# A nanobody on a bacterial DUF695 domain: edits at a helix, a loop and a strand

Let's start with an arginine. It sits in a short loop on the target, between a helix and a strand, and its positive charge is an obvious handle for a binder. The target is a DUF695 domain-containing protein from bacteria, and the binder is a nanobody. Every structure and every binding outcome here comes from a model, not from an experiment.

Target sequence: MNLKKEQKNNVKKKGVIGRYYQNGQPVIVSFENGLPHTRIRNKYAFLTVISWQYNGATNNGMPNEFENKKMVKFEQAIDSFFEPSENIHWAYNRTGNNLKEFIFYISSQSQFMESFNSILATHERYPIKIKFYEDPNWTELAKLIEDFKN

Starting nanobody: QVQLQESGGGLVQAGGSLRLSCAASGSEFWLVRMGWYRQAPGKEREFVAGISSGGSTNYADSVKGRFTISRDNAKNTVYLQMNSLKPEDTAVYYCAVRAFLLIDPATDEWELKEYWGQGTQVTVSS

Here is the predicted structure of the unmutated complex.
């Protein structure tokens, strides 16, 4: 894995942007470069992975402008709803090799899904899947931070 | 499978009221989020109102204060009470299930499932 740090045009999120290559195609990662207090980690113990499969054949595995606009609309809707409540903690996004992933830590699957379904009721269908994992020690974000340390 | 059948549409004068019903069959109605959508001629289908299994509601700005969504889980029915109707409310109204549901318990995978009724026409004359 060839890792590089690079500034991207995602001006809304704090954090670090990195790059690596997979199957000869670039993968861009935007991540929170620190873990919160243990109290927060213990409360938000569920890793939530939202996967968006797209066709990147014409753009070296990256989304074209049309698909990217839909992804931004989706992300803004999620951020706008959850920002006031702090019910979800952003961990990282990754984009490349025909896949975009949005990764969060949440406290309750049922509360998240209720809010998520309510938000998306007004949106078009997006090609996304959702998986939940228990990760009370936030090991997935910690590994990512370590991978980009040097 | 979920099957949805709308009823209660018709012709009404501006300022009038209608109550739409959506009967659901083929699954546990009370476990899923339900919604109403509408499509006017030449326009895209738009969200009108939604109700969670627990009764929490949300509305499009254009209908807030005039429309009320409710559900009766014992009857497997969702209702849309439409008051103070305007000619702009003229559309085919669709009942729908649009919710992320568990599709693979072994991997805890969730995907959007969509079920739509056939629609019921509401026409508001000026």
């Amino acid at each position: 894995m060839n890792l590089k740090k690079e500034q991207k045009n995602n001006v809304k999120k704090k954090g670090v942007i990195g790059r690596y290559y997979q199957n000869g195609q670039p993968v861009i990662v935007s991540f929170e470069n620190g873990l919160p207090h243990t109290r927060i980690r213990n409360k938000y113990a569920f890793l939530t992975v939202i996967s968006w499969q797209y066709n990147g054949a014409t753009n070296n595995g990256m989304p074209n402008e049309f698909e990217n606009k839909k992804m931004v609309k989706f992300e803004q809707a999620i951020d706008s709803f959850f920002e006031p409540s702090e019910n979800i903690h952003w961990a990282y996004n990754r984009t490349g090799n025909n896949l975009k992933e949005f990764i969060f830590y949440i406290s309750s699957q049922s509360q998240f899904m209720e809010s998520f379904n309510s938000i998306l009721a007004t949106h078009e269908r997006y090609p996304i899947k959702i998986k939940f994992y228990e990760d009370p020690n936030w090991t997935e974000l910690a590994k990512l931070i370590e991978d980009f340390k040097n | 499978q979920v099957q949805l059948q709308e009823s209660g549409g018709g012709l009404v004068q501006a300022g009038g009221s209608l109550r739409l019903s959506c009967a659901a069959s083929g699954s546990e109605f009370w476990l899923v989020r339900m919604g109403w959508y509408r499509q006017a001629p030449g326009k895209e289908r738009e969200f009108v109102a939604g109700i969670s299994s627990g009764g929490s509601t949300n509305y499009a700005d254009s209908v807030k204060g005039r429309f009320t969504i409710s559900r009766d889980n014992a009857k497997n029915t969702v209702y849309l009470q439409m008051n103070s109707l305007k000619p702009e409310d003229t559309a085919v109204y669709y009942c729908a299930v649009r919710a992320f549901l568990l599709i693979d318990p072994a991997t805890d995978e969730w995907e959007l499932k969509e079920y739509w009724g056939q629609g019921t026409q509401v026409t508001v004359s000026s």

That arginine is the target's Arg125. Before it comes a helix offering Met113, Phe116 and Leu120; after it comes a strand running from Ile128 to Phe132, with Lys129 and Lys131 along it. The starting nanobody works mostly through CDR3. Its Phe100 packs on the helix and on Ile128 and Ile130, Trp110 packs on Phe132, and Glu114 forms a salt bridge with Arg125. This is our first baseline.

## F100Y, L112W and E114F

Binding after F100Y, L112W and E114F is predicted to be far weaker. All three positions are in CDR3. In the baseline, Phe100 fills the greasy patch, Leu112 packs on the target's Arg125 and hydrogen-bonds to it through its backbone, and Glu114 pairs with the same arginine. The model finds no reliable placement for the mutant, so its new contacts are unknown. One likely factor is that Phe114 has no charge to offer Arg125.

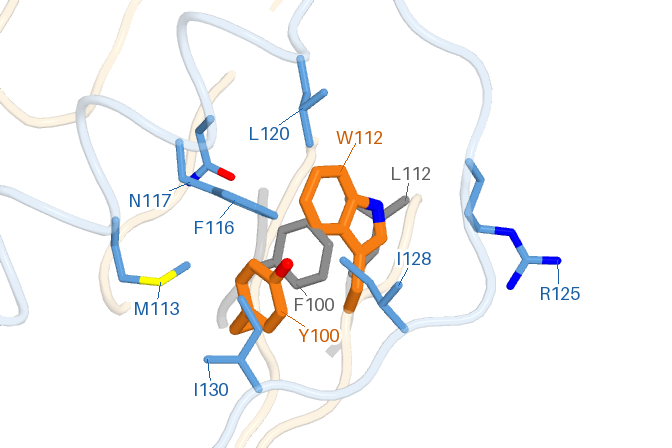
Close-up of F100Y and L112W, old side chains gray, new ones orange, and target residues including Phe116, Leu120 and Arg125 blue. Only one of the repeated predictions is pictured each time, with dashes for its possible hydrogen bonds; the description keeps to bonds found in a majority of the models.

## S56N, R98G and E114Q

A change is made to the binder: S56N in CDR2, with R98G and E114Q in CDR3. The predicted outcome for binding is a steep decline. Ser56 has only a marginal contact with the target's Glu114. Arg98 does more, its side chain hydrogen-bonding to the backbone of the target's Leu120, Ala121 and His123. Glycine has no side chain to do that, which may contribute. Again, the mutant's pose is too uncertain to read.

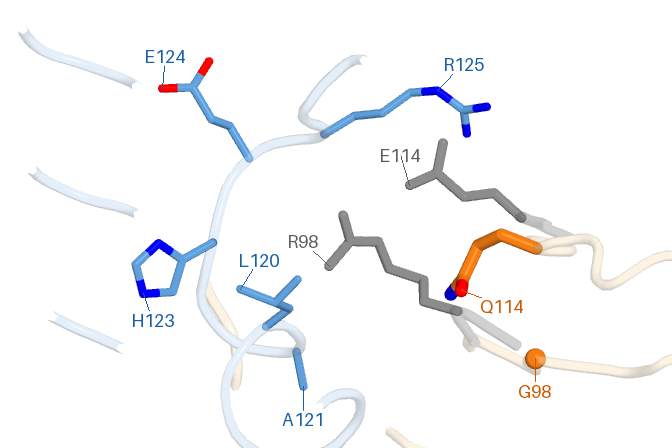
Close-up of R98G and E114Q, laid onto the baseline's pose, with target residues Leu120, Ala121, His123, Glu124 and Arg125.

## S52Q, F100G and L112S

With S52Q, F100G and L112S in place, the mutant is expected to fall far short of the baseline. Ser52, in CDR2, makes only slight contact, while Phe100 and Leu112 both pack on the target. F100G removes the whole aromatic ring facing Met113, Phe116, Leu120 and the two isoleucines, and that lost hydrophobic surface is a plausible cause. No trustworthy pose shows what replaces it.

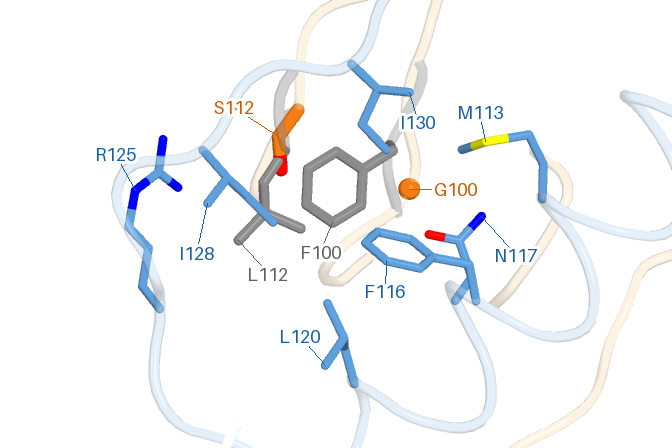
Close-up of F100G and L112S, laid onto the baseline's pose, with target residues including Met113, Phe116, Leu120 and Arg125.

## F100L, D108R and E111M

Binding after F100L, D108R and E111M is predicted to be much weaker. The edits are all in CDR3. Asp108 packs on the target's Phe132, and Glu111 forms a salt bridge with Lys129. Methionine is uncharged, so E111M probably gives up that pairing. Leucine at 100 is still hydrophobic but not aromatic. The model can't place this mutant securely, so the three effects stay tangled.

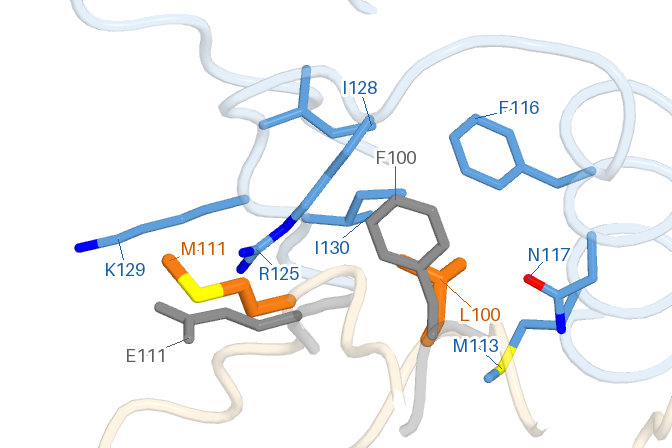
Close-up of F100L and E111M, with target residues including Met113, Phe116, Ile128, Lys129 and Ile130.

## R98Y, F100L and E111K

A change is made to the binder's CDR3: R98Y, F100L and E111K. The outcome for binding is a large predicted decline. The baseline's Arg98 holds backbone groups at the end of the target's helix, and Glu111 faces Lys129. E111K puts a positive charge where a negative one met a lysine, so repulsion is a reasonable suspicion. With no dependable pose, it remains a suspicion.

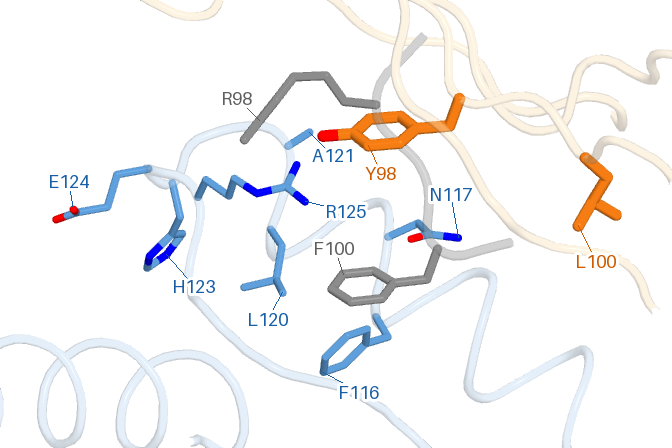
Close-up of F100L and R98Y, laid onto the baseline's pose, with target residues including Phe116, Leu120, Ala121 and His123.

## F100T, D108N and E109P

With F100T, D108N and E109P in place, the mutant is modelled as far behind the baseline. In CDR3, Phe100 packs on the hydrophobic patch, Asp108 on Phe132, and Glu109 on Lys129 and Lys131, with a salt bridge to Lys129. Threonine is smaller and more polar than phenylalanine, a poor match for that patch. The pose is unresolved, so D108N can't be judged separately here.

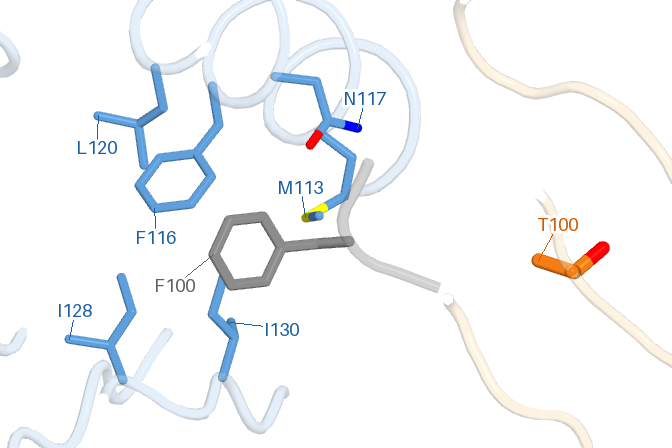
Close-up of F100T, laid onto the baseline's pose, with target residues Met113, Phe116, Asn117, Leu120, Ile128 and Ile130.

## S56R, T107V and D108N

Binding after S56R, T107V and D108N is predicted to be stronger, and this mutant becomes the baseline. In CDR2, Arg56 now forms a salt bridge with the target's Glu114, where Ser56 had little contact. In CDR3, Asn108 hydrogen-bonds to the target's Gln109, pairs backbone to backbone with Phe132 and still packs on it. Val107 stays marginal, and Glu109 loses its salt bridge with Lys129. The new polar contacts probably help, but the edits arrive together.

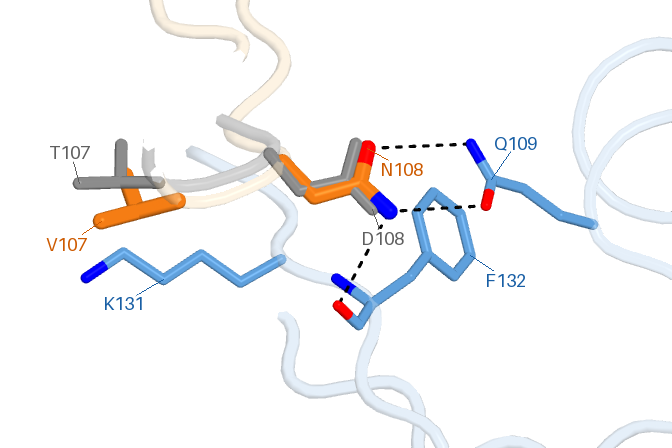
Close-up of D108N and T107V, with target residues Gln109, Lys131 and Phe132.

## W110N, L112D and E114F

A change is made to the new baseline: W110N, L112D and E114F, all in CDR3. The predicted outcome for binding is a severe decline. Trp110 packs on the target's Met113 and Phe132 and pairs with Ile130 through its backbone. Asparagine can't supply that broad aromatic surface, which may be part of the trouble. The model offers no firm pose for the mutant.

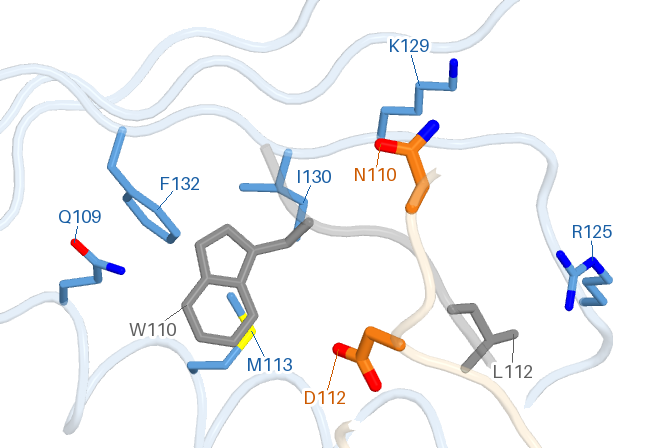
Close-up of W110N and L112D, laid onto the baseline's pose, with target residues including Met113, Arg125, Ile130 and Phe132.

## E28I, L31I and L112Y

With E28I, L31I and L112Y in place, the mutant is predicted to underperform the baseline. Positions 28 and 31, in CDR1, have no steady target contact before or after. Tyr112 still packs on the target's Arg125 but loses the backbone hydrogen bond Leu112 made there. Elsewhere, framework Tyr37 lets go of Ala121's backbone, while Glu109 regains its salt bridge with Lys129. The lost hydrogen bonds may outweigh the gains.

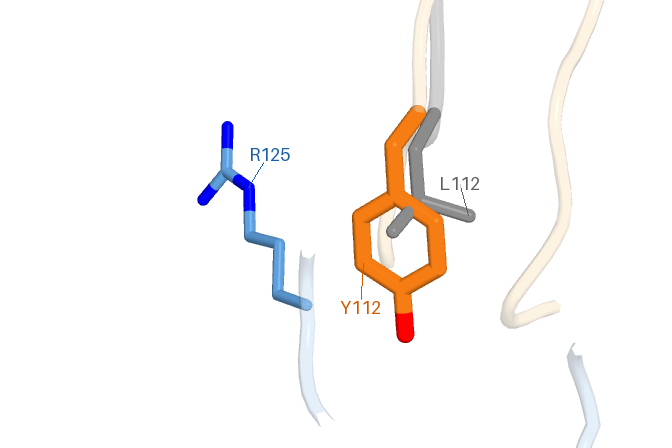
Close-up of L112Y, with target residue Arg125.

## R33S, N58S and E114D

Binding after R33S, N58S and E114D is predicted to be stronger, and the baseline moves again. The whole pose shifts. Arg33, in CDR1, had packed on the target's Asn117 and Ser118; Ser33 touches nothing steadily, nor does Ser58 in CDR2. Asp114 keeps the salt bridge with Arg125 and packs on it too. Framework contacts from Tyr37 and Phe47 disappear, while Trp30 in CDR1 now packs on Ser110 and Met113, and Leu31's backbone hydrogen-bonds to Asn117. Trp30's new hydrophobic contact may help, though no single edit can claim the gain.

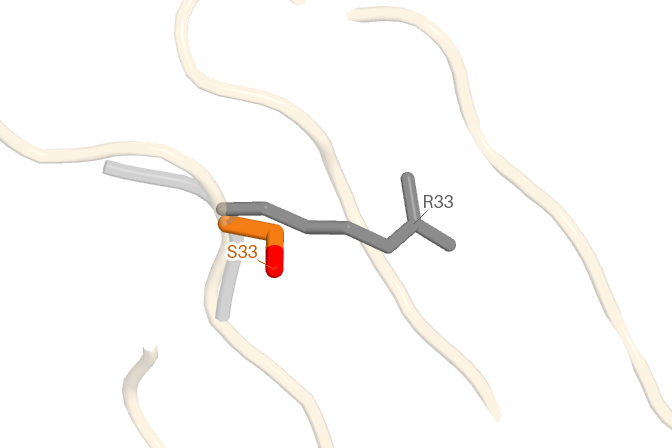
Close-up of R33S, the old binder laid onto the new pose, with no target residue close enough to be drawn.

## S53N, L112M and K113E

A change is made to the binder: S53N in CDR2, with L112M and K113E in CDR3. The predicted outcome for binding is essentially no change, and the baseline stays. Asn53 gains side-chain hydrogen bonds to the backbone of the target's Glu114 and Ser118. Met112 reaches Leu120 and Tyr126 but no longer packs on Ile128. Glu113 forms a salt bridge with Arg125 just as neighbouring Asp114 loses its own. That looks like one charge pairing traded for another.

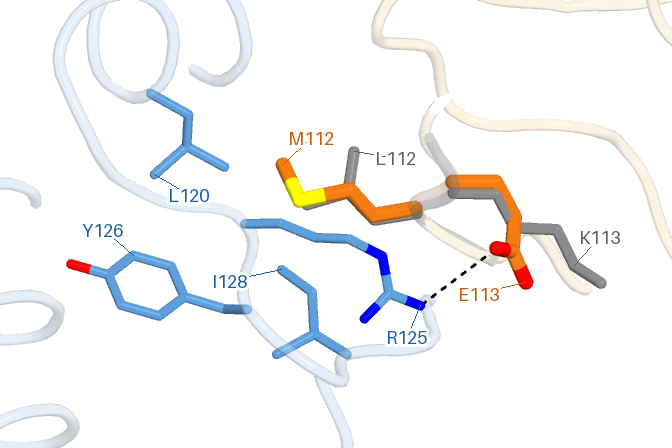
Close-up of L112M and K113E, with target residues Leu120, Arg125, Tyr126 and Ile128.

## L31I, L101E and L112Y

With L31I, L101E and L112Y in place, the mutant is predicted to outbind the baseline, and it takes over that role. Ile31 keeps the backbone hydrogen bond to the target's Asn117, and Glu101, in CDR3, touches nothing steadily. Tyr112 keeps Leu112's contacts with Arg125 and Ile128, adds packing on Leu120, and hydrogen-bonds to Arg125 through its backbone. We have seen L112Y before, in the earlier pose and with different company, where that backbone bond was lost. The larger aromatic side chain plausibly suits the shifted pose better.

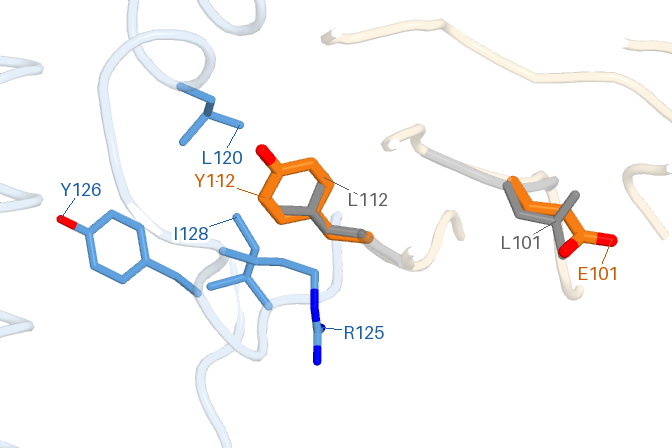
Close-up of L112Y and L101E, with target residues Leu120, Arg125, Tyr126 and Ile128.

## V107I, E109D and Y112F

Binding after V107I, E109D and Y112F is predicted to be far weaker. Yet Phe112 keeps every listed contact of Tyr112, Asp109 still packs on the target's Lys131, and Ile107 remains marginal. The visible losses are elsewhere in CDR3: Ile103 leaves Lys129, and Trp110 stops packing on Ile130. Those contacts don't account for so large a drop, and I'd rather leave it unexplained.

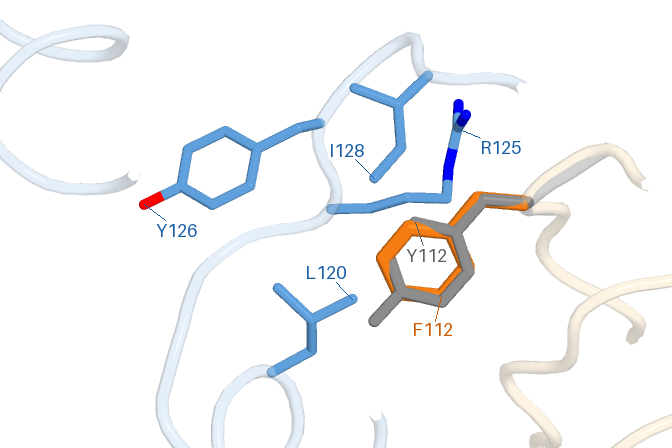
Close-up of Y112F, with target residues Leu120, Arg125, Tyr126 and Ile128.

## N108D, Y112L and D114E

A change is made to the binder's CDR3: N108D, Y112L and D114E. The predicted outcome for binding is a decline. Asp108 loses the hydrogen bond to the target's Gln109, though it keeps its contacts with Phe132. Leu112 gives up Leu120 and the backbone bond to Arg125. Glu114 has the right charge but now only grazes Arg125, with no salt bridge. Together, these lost contacts fit the weaker prediction.

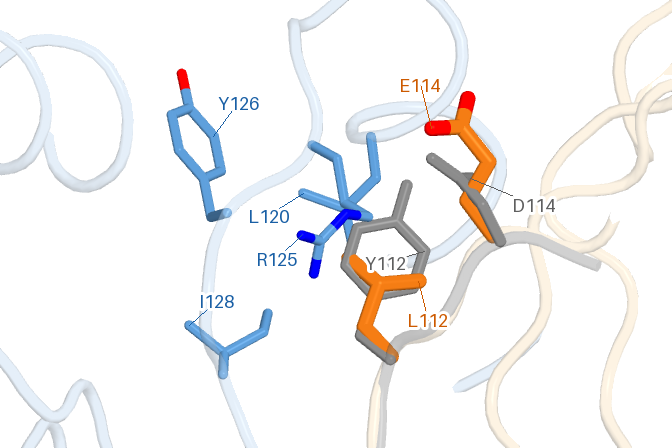
Close-up of Y112L and D114E, with target residues Leu120, Arg125, Tyr126 and Ile128.

## I31R, S52G and F100Y

With I31R, S52G and F100Y in place, the mutant is expected to trail the baseline by a wide margin. The pose shifts again. Arg31 loses the backbone bond to the target's Asn117, Trp30 leaves Ser110 and Met113, and Gly52 has only slight contact. Tyr100 gains hydrogen bonds, one from its side chain to Tyr126's backbone, but no longer packs on Met113. Glu109 and Glu111 also gain salt bridges with lysines. The lost hydrophobic packing probably costs more than these polar gains return.

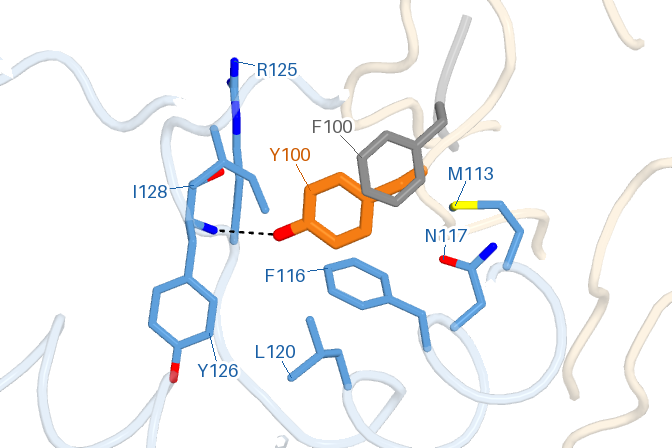
Close-up of F100Y, with target residues including Met113, Phe116, Asn117, Leu120 and Tyr126.

## The design that stands

The best design is therefore the mutant that brought in L31I, L101E and L112Y, on top of the edits carried forward earlier. It is predicted to bind far better than the starting nanobody, and the model places its interface with confidence.

Final nanobody: QVQLQESGGGLVQAGGSLRLSCAASGSEFWIVSMGWYRQAPGKEREFVAGISSGGRTSYADSVKGRFTISRDNAKNTVYLQMNSLKPEDTAVYYCAVRAFELIDPAVNEWEYKDYWGQGTQVTVSS

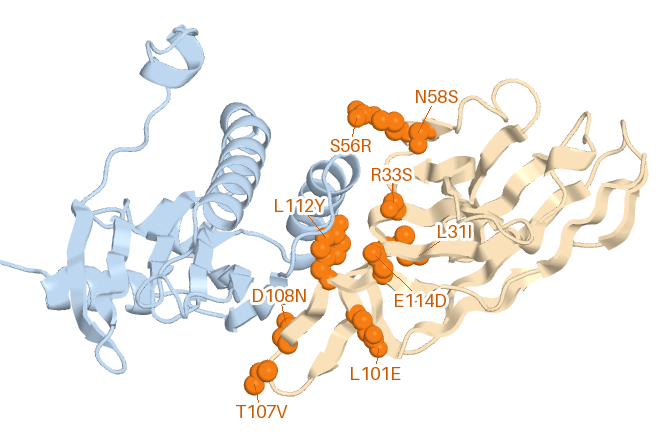
The whole final complex, target pale blue and binder pale orange, with side chains that differ from the start shown as orange spheres.

## What this target wants from a binder

The predictions favor a large aromatic at binder position 100, packed between the target's helix and strand. Tyrosine, leucine, threonine and glycine all appear in far weaker mutants, though never alone. Trp110 suits Phe132 and Ile130; its one replacement, asparagine, also came in a much weaker set.

At 108, asparagine is favored for its contacts with Gln109 and Phe132, though it also appears in one failed combination. At 112, tyrosine looks best in the shifted pose, where it reaches Leu120, Arg125 and Ile128. It did not help in the earlier pose, so this preference depends on context.

Arg125 favors an acid at 114. Aspartate holds the salt bridge in the final pose, glutamate loses it there, and the uncharged replacements sit in much weaker mutants. Near Lys129 and Lys131, acids at 109 and 111 make sense; a lysine at 111 is best avoided. Arg98 is also worth keeping, since both sets that replaced it fell sharply.

In CDR1, Trp30 packs on Met113 and position 31 gives a backbone bond to Asn117, which isoleucine preserves. Because the edits came in threes, these are leanings rather than rules: keep the hydrophobic core, put acids opposite the basic residues, and recheck each choice whenever the pose moves.